# Mutations in a minibinder for a FeoA-like protein

The target is a ferrous iron transporter FeoA-like domain-containing protein from the Terrabacteria group.

Target sequence: MSHAMVVEGARCQSGSAGSSCQPMPLAFLRSGDAAKVVRVRGKGEVHHHLENLGFVEGAAVSVVSEQAGNFIVQVKGANVALDRSVASKIIVA

Starting binder sequence: PSDREIRRILRRMLRRARRKLRRKAGRSSRSRRDVEFRIRILLEMVERGEFEVVANIAPLILAAQ

Predicted complex (target, then binder):
């Protein structure tokens, strides 16, 4: 999609914080939000660890809870604890 | 425009927004800290070359304050 702000119908609304419209860091989601992984940013051990936990393109994720930047997210049926910095490396839409 | 120019534009926009946010009186400190965190992440992404993601979501994040 060459212009992500241009939406069809009710799927992607301008100004929506919904992950289905614009790729954004997982750390920007709120408790109860759901999205799909677009990619994991960066290289190295953290990147590979997140992929091993299931954060791969197309994986469904949901934020179970968020408190003061500590995230519990569900991915592939398991709850994973992420701090804010790590959650910011996962791009979801 | 070149990547260097895009980076400069996005960096300036985000730094200006952060400066404006810090000058506002009467805003909740929790809400302000949340937006400042998001700006910090977006600035990091600009340095890593994530220009399209930043350009697309920065207006949304900044408007939601």
């Amino acid at each position: 999609m060459s212009h992500a702000m241009v939406v069809e119908g009710a799927r992607c609304q301008s100004g929506s914080a919904g992950s289905s419209c614009q790729p954004m860091p997982l750390a920007f989601l709120r408790s109860g939000d759901a999205a799909k992984v677009v990619r994991v940013r960066g290289k190295g051990e953290v990147h590979h660890h997140l992929e091993n936990l299931g954060f791969v393109e197309g994986a469904a994720v949901s934020v179970v809870s968020e408190q003061a930047g500590n995230f519990i997210v569900q991915v592939k049926g398991a709850n994973v604890a992420l701090d804010r910095s790590v959650a910011s490396k996962i791009i979801v839409a | 425009p070149s990547d260097r120019e895009i980076r400069r534009i996005l960096r300036r926009m985000l730094r200006r927004a952060r400066r404006k946010l810090r000058r506002k009186a009467g805003r909740s400190s929790r809400s302000r800290r949340d937006v400042e965190f998001r700006i910090r992440i977006l600035l990091e992404m600009v340095e890593r070359g994530e220009f399209e993601v930043v350009a697309n979501i920065a207006p949304l994040i900044l408007a939601a304050q």

All structures and binding outcomes here are computed predictions, not measurements.

## Trial 1

Mutating binder Arg38 to Phe and Ile41 to Thr greatly reduces predicted engagement relative to the starting design, our first incumbent. Both original residues, on helix 2, rest against target Phe28; Arg38 also hydrogen-bonds to its backbone, and Ile41 meets target Ser88. The variant cannot be placed reliably. Phenylalanine cannot donate that bond and threonine is more polar, so either could be responsible.

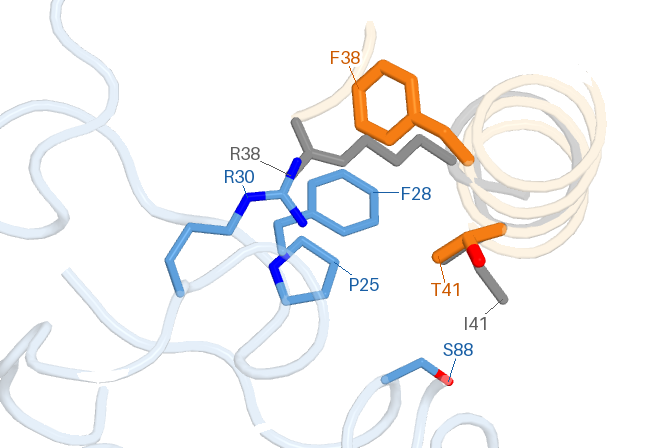
Arg38 to Phe and Ile41 to Thr overlaid on the incumbent's pose, with old side chains gray, new ones orange, and target Pro25, Phe28, Arg30 and Ser88 blue. Dashes in these pictures mark polar contacts in a single prediction; only those that persist from model to model count as bonds in the text.

## Trial 2

With Met45 to Leu in helix 2, predicted engagement is far worse than the incumbent's. Methionine lies against target Arg41, whereas the variant has no dependable docking geometry. Shorter, branched leucine may lack the necessary reach and flexibility.

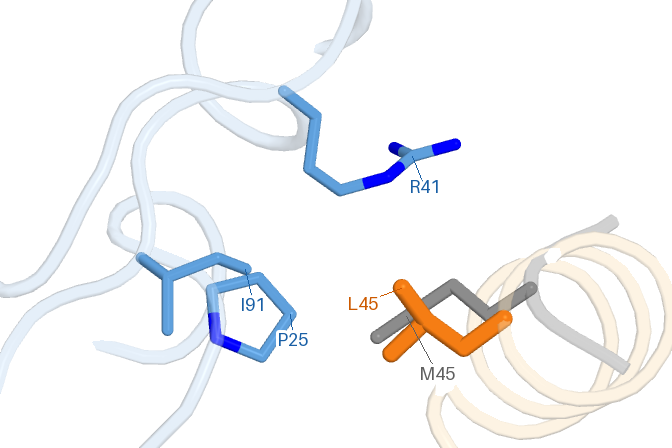
Met45 to Leu beside target Pro25, Arg41 and Ile91.

## Trial 3

For Arg38 to Pro with Ile61 to Thr, predicted binding deteriorates sharply, and the binder's placement becomes uncertain. Proline removes the hydrogen bond to target Phe28 and may distort helix 2. Ile61, on helix 3, only grazes Phe28 in the incumbent, but its share of the loss cannot be separated.

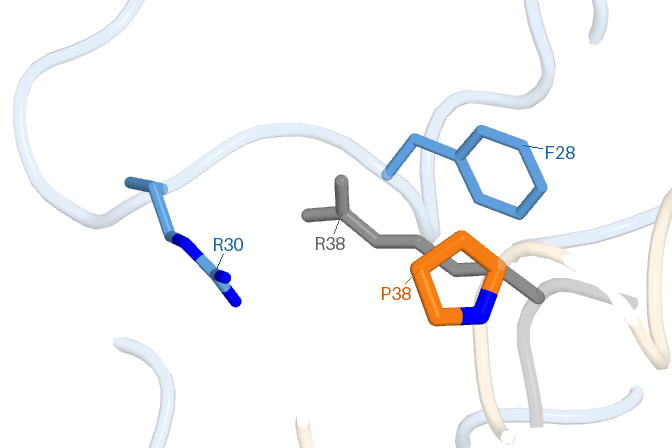
Arg38 to Pro overlaid on the incumbent's pose, near target Phe28 and Arg30.

## Trial 4

Ile41 to Val in helix 2 strongly favors predicted binding, and this variant becomes the incumbent. Valine contacts target Phe28 and Ser88 just as isoleucine does, so the contacts alone do not explain the gain. Perhaps a side chain one carbon smaller lets the helix seat more comfortably.

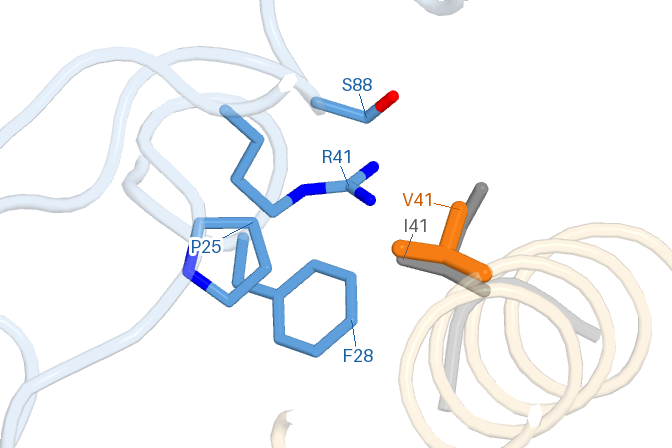
Ile41 to Val among target Pro25, Phe28, Arg41 and Ser88.

## Trial 5

In the variant with Arg38 to Lys and Ile61 to Arg, the predicted hold is much weaker, and no clear binding mode emerges. Both original residues lean on target Phe28 in this incumbent. Lysine may reproduce arginine's backbone hydrogen bond poorly, or a charge at binder position 61 may spoil a nonpolar contact.

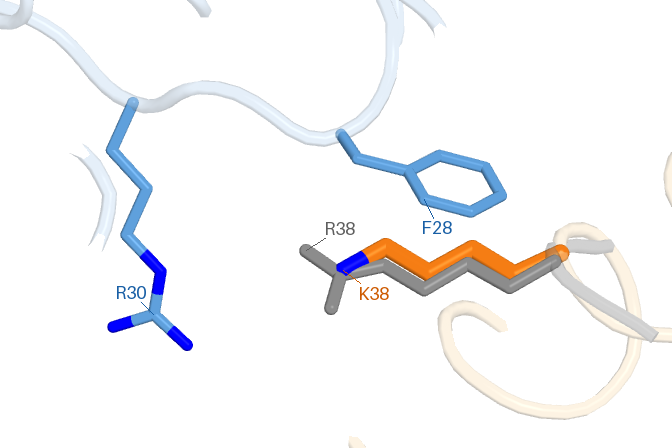
Arg38 to Lys superimposed on the incumbent's pose, with target Phe28 and Arg30.

## Trial 6

Arg38 to Val with Leu42 to Ile yields a binder predicted to grip far less firmly. Both helix 2 positions contact target Phe28 in the incumbent; the variant's contacts are unresolved. Valine gives up the hydrogen bond, and both replacements branch near the backbone, which could weaken the helix or its fit against the ring.

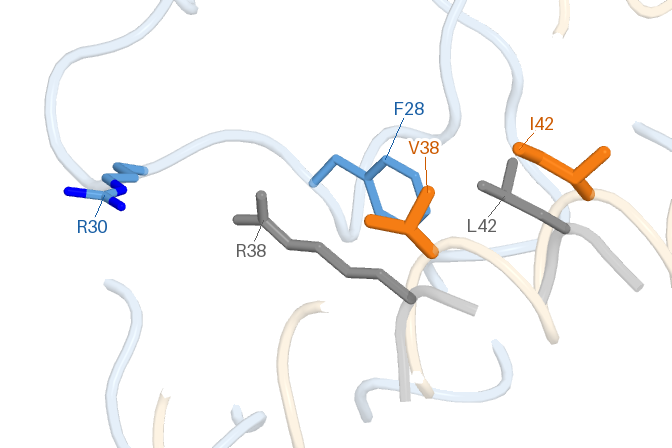
Arg38 to Val and Leu42 to Ile overlaid on the incumbent's pose, by target Phe28 and Arg30.

## Trial 7

The effect of Leu42 to Tyr is a large drop in predicted engagement. Leucine sits against target Phe28, while the tyrosine variant finds no convincing placement. This helix 2 site probably cannot accommodate a bulky ring with a polar tip.

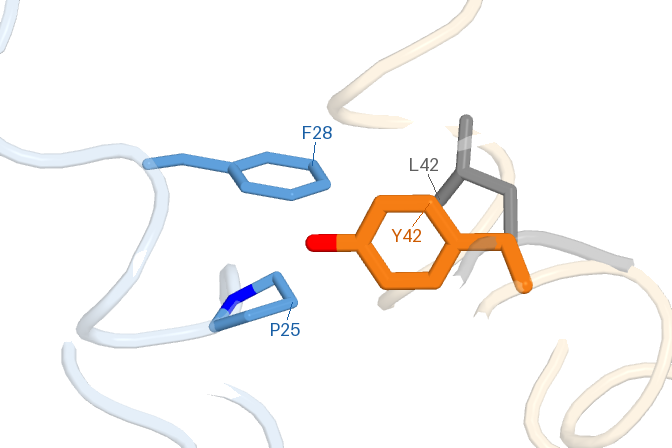
Leu42 to Tyr laid onto the incumbent's pose, near target Pro25 and Phe28.

## Trial 8

With Arg33 to Leu in helix 2 and Asn56 to Phe in helix 3, modelled engagement is much poorer. Before and after, these positions merely brush target Arg84 and Gln22, respectively, and binder Glu50 even gains a salt bridge to target Arg41. The contacts leave the loss unexplained.

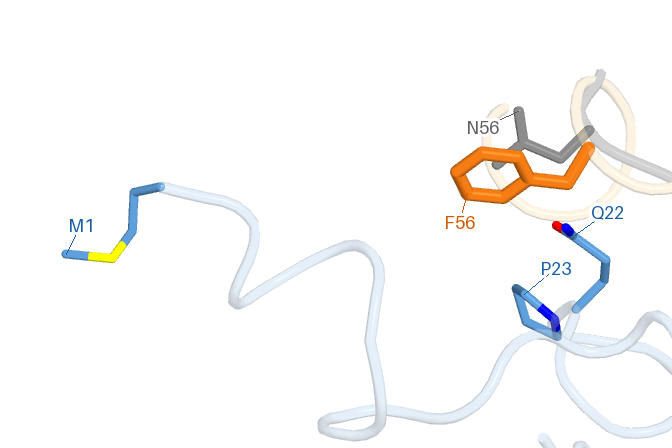
Asn56 to Phe with target Met1, Gln22 and Pro23.

## Trial 9

For Leu14 to Ile in helix 1, with Ser31 to Arg and Val35 to Ile in helix 2, predicted binding falls steeply. None of these positions touches the target consistently in either design. Binder Ile61 leaves target Phe28 while binder Leu60 meets target Gln22, suggesting an indirect effect on how the helices sit.

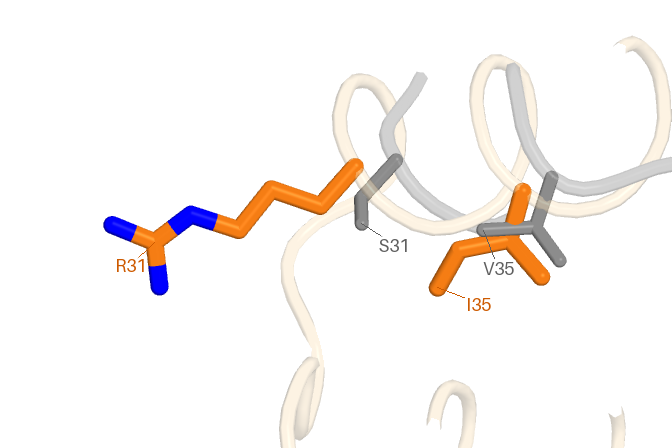
Ser31 to Arg and Val35 to Ile, with no target residue near enough to draw.

## Trial 10

Leu42 to Ile with Glu50 to Pro strongly disfavors predicted binding and leaves the pose in doubt. In the incumbent, Leu42 touches target Phe28, while loop residue Glu50 pairs with target Arg39 and lies against target Arg41. Proline removes the charge and constrains the loop, though isoleucine, also present in trial 6, could contribute.

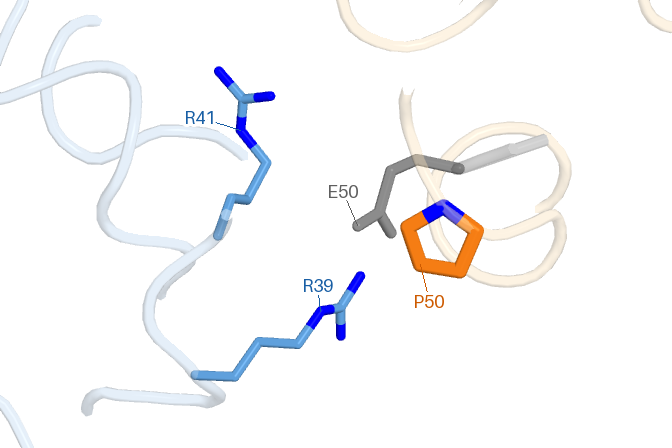
Glu50 to Pro overlaid on the incumbent's pose, beside target Arg39 and Arg41.

## Trial 11

In the Asp34 to Tyr variant, the computed hold is far weaker. This helix 2 aspartate forms a salt bridge with target Arg84 in the incumbent, and the variant has no trustworthy bound structure. The bridge itself need not be essential: tyrosine's bulk may be the greater problem.

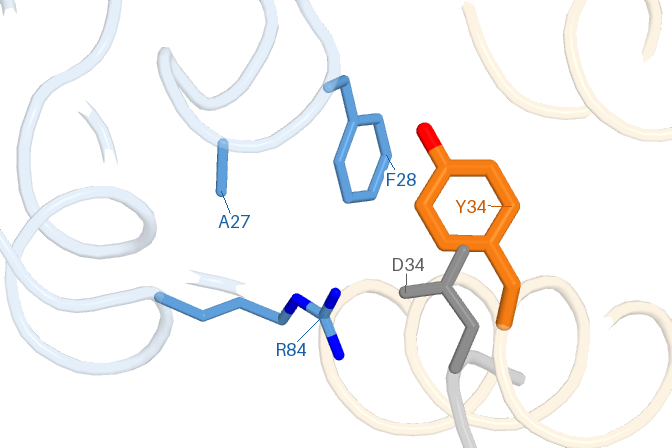
Asp34 to Tyr near target Ala27, Phe28 and Arg84.

## Trial 12

Arg38 to Met with Arg48 to Glu yields a binder predicted to grip more firmly, and both helix 2 mutations carry forward. Methionine stays against target Phe28, losing the hydrogen bond but also a positive charge close to target Arg30. Where Arg48 has no lasting contact, Glu48 lies along target Arg41 and forms a salt bridge with it.

Elsewhere, binder Arg30 pairs with target Glu66, binder Met45 reaches target Pro25, and binder Glu50 stops resting on target Arg41. Better charge matching is a plausible explanation, though this trial isolates neither mutation.

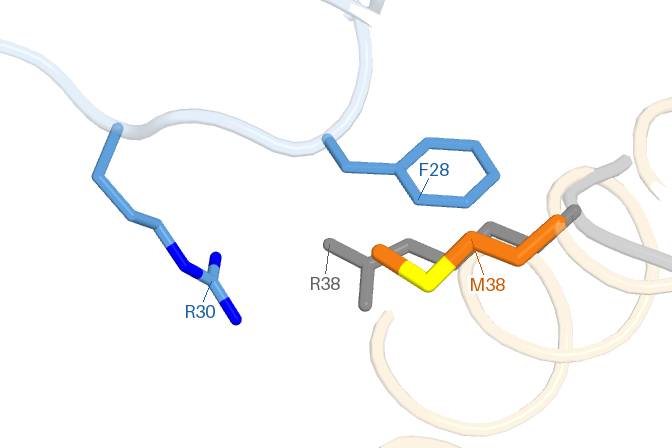
Arg38 to Met beside target Phe28 and Arg30.

## Trial 13

Together, Phe37 to Trp, Met38 to Asn and Glu48 to Trp, all on helix 2, greatly reduce predicted engagement. Position 37 keeps target Arg84 but loses Ala27; position 38 keeps target Phe28 and adds a hydrogen bond to His3. Trp48 contacts target Arg41 and Lys89, with a backbone hydrogen bond to the former. Salt bridges from binder positions 44 and 48 to target Arg41 disappear, and a new one from Glu50 may not compensate.

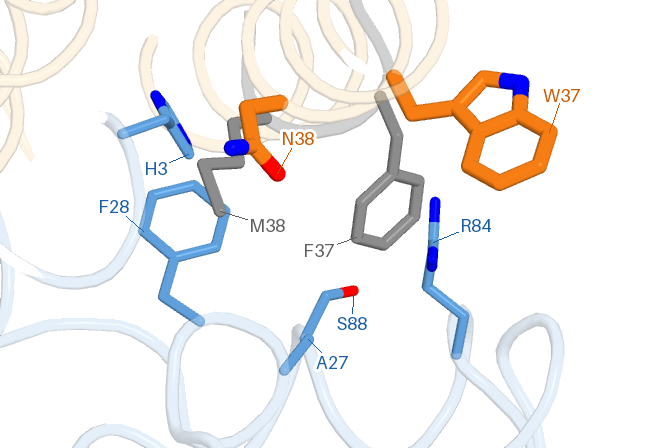
Phe37 to Trp and Met38 to Asn among target His3, Ala27, Phe28 and Arg84.

## Trial 14

With Asp34 to Glu, Met38 to Arg and Pro59 to Ala, predicted engagement is better, and all three enter the incumbent. Longer Glu34 forms a salt bridge with target Arg84, which aspartate by now only skims. Arg38 regains the hydrogen bond to the backbone of target Phe28. Position 59 has no stable target contact either way, but removing proline may steady helix 3.

Binder Val41, Met45 and Leu60 gain contacts with target Pro25, Ile91 and Gln22, respectively, while binder Ile57 leaves Phe28. No single mutation can be credited.

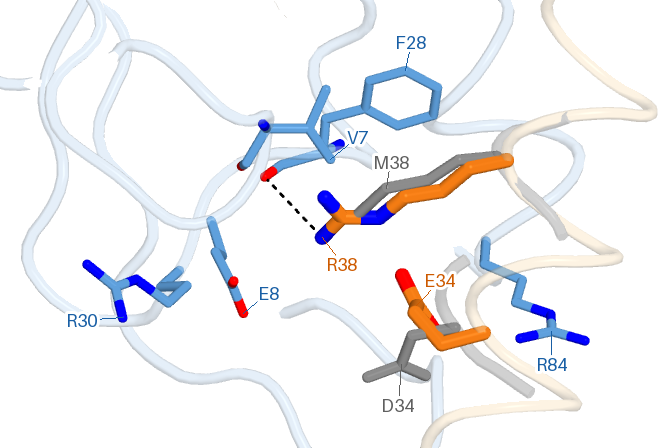
Met38 to Arg and Asp34 to Glu with target Glu8, Phe28, Arg30 and Arg84.

## Trial 15

For Arg38 to Met alone, predicted binding is essentially unchanged, and the incumbent stays. Methionine lacks the hydrogen bond but keeps target Phe28 and adds His3. Binder Leu60 gains target Ala10, while binder Glu34 loses its bridge to target Arg84 and Met45 leaves target Ile91. The tie suggests that the gains in trials 12 and 14 owe more to the accompanying mutations than to position 38.

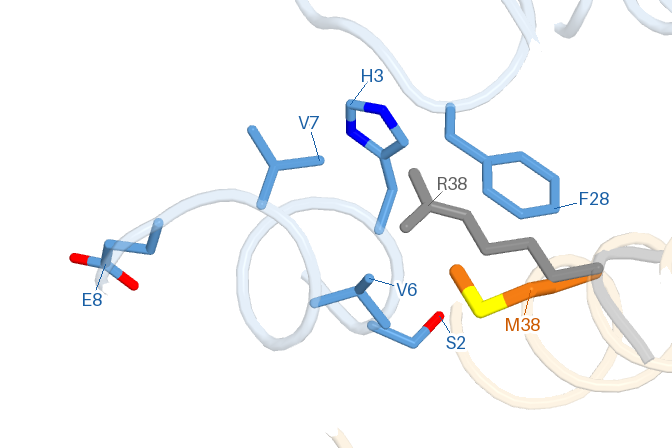
Arg38 to Met among target His3, Val6, Val7, Glu8 and Phe28.

## Trial 16

Combining Glu48 to Asp, Val53 to Phe and Ile57 to Trp strongly disfavors modelled binding. Asp48 retains the bridge to target Arg41. On helix 3, Phe53 keeps target Pro23 and adds Ile91; Trp57 keeps target Gln22 and Met24, adding Phe28 and a hydrogen bond to the Pro23 backbone. However, the binder shifts: its Leu42 loses target Phe28, and its Met45 loses target Pro25 and Ile91. The large rings may lever helix 2 away.

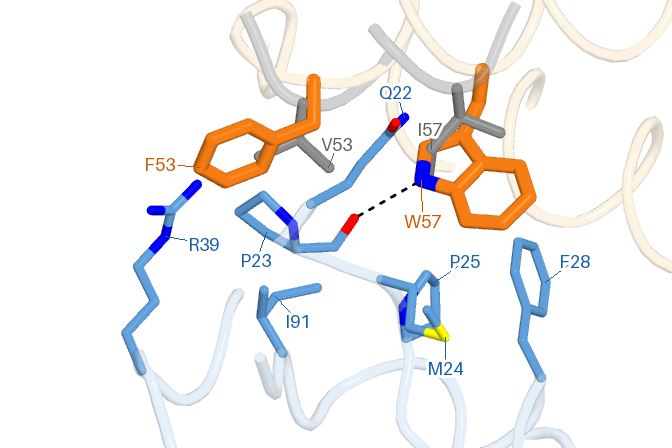
Ile57 to Trp and Val53 to Phe against target Gln22, Pro23, Met24, Phe28 and Ile91.

## Trial 17

In the Glu34 to Asn variant, the predicted hold is about the same, so glutamate stays. Asparagine gives up the salt bridge to target Arg84 and makes no persistent contact in its place. That bridge appears dispensable in this design.

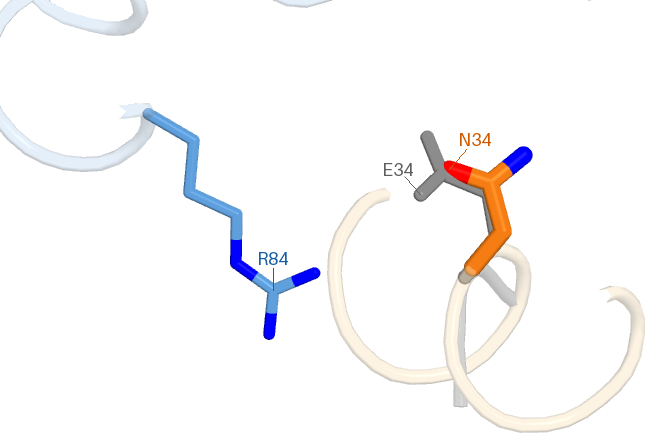
Glu34 to Asn near target Arg84.

## Trial 18

Mutating Phe37 to Gln, Arg38 to Tyr and Glu44 to Arg yields a binder expected to grip much less firmly. Gln37 stays on target Arg84 and hydrogen-bonds to it, but loses Ala27. Tyr38 touches target Phe28 without the backbone bond. Arg44 forfeits the bridge to target Arg41 and may repel it. Binder Glu50 gains contact with that arginine, but Glu34 loses its bridge and Met45 leaves target Ile91. Any of the three helix 2 mutations could contribute.

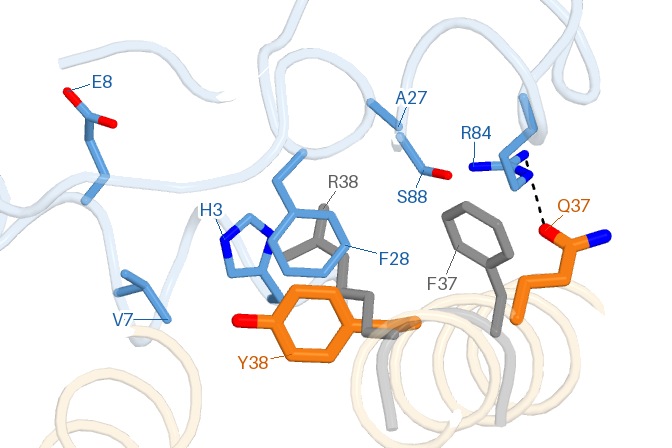
Arg38 to Tyr and Phe37 to Gln among target Ala27, Phe28, Arg84 and Ser88.

## Trial 19

The effect of Val41 to Met with Ile57 to Met is reduced predicted engagement. Binder Met41 keeps target Ser88 but loses valine's contacts with Pro25 and Phe28. Binder Met57 keeps target Met24 and trades Gln22 for Phe28, while binder Met45 loses target Ile91. The result fits a preference for a compact residue at binder position 41, although the mutations are not tested apart.

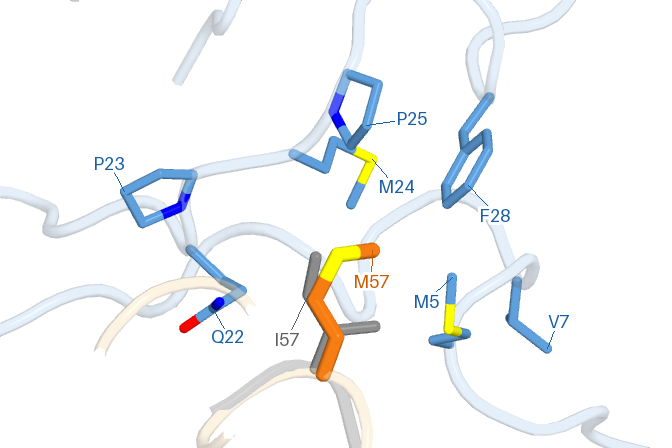
Ile57 to Met beside target Gln22, Pro23, Met24 and Phe28.

## What the predictions favor

The best design comes from trial 14 and is predicted to bind far better than the start. It differs by Asp34 to Glu, Ile41 to Val, Arg48 to Glu and Pro59 to Ala.

Final binder sequence: PSDREIRRILRRMLRRARRKLRRKAGRSSRSRREVEFRIRVLLEMVEEGEFEVVANIAALILAAQ

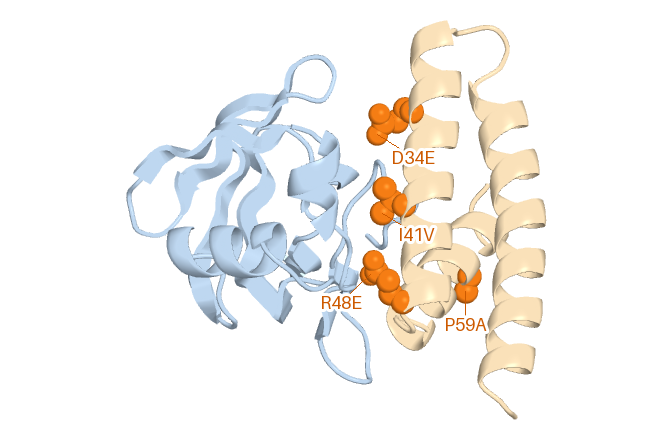
The final complex, with the target pale blue, the binder pale orange, and side chains that differ from the start as orange spheres.

The predictions favor a closely fitted nonpolar face on binder helix 2: Phe37 against target Ala27 and Arg84, compact Val41 against target Pro25, Phe28 and Ser88, Leu42 against target Phe28, and flexible Met45 across target Pro25, Arg41 and Ile91. Single mutations support the choices at 41, 42 and 45 most directly. At binder position 38, a long arginine or methionine serves about equally well beside target Phe28.

Around this face, the favored design meets target arginines with acids: binder Glu44 and Glu48 pair with Arg41, and Glu50 with Arg39. Binder position 34 accepts glutamate or asparagine. On helix 3, aliphatic Val53, Ile57 and Leu60 cover the target loop from Gln22 to Met24.

The predictions disfavor tyrosine at binder positions 34 and 42 and leucine at 45. Combined mutations also argue, less directly, against large rings at 53 and 57, proline at 38 or 50, and removing the acids that face target Arg41. Added contacts do not ensure better predicted binding, especially when helix 2 loses its fit around target Pro25 and Phe28.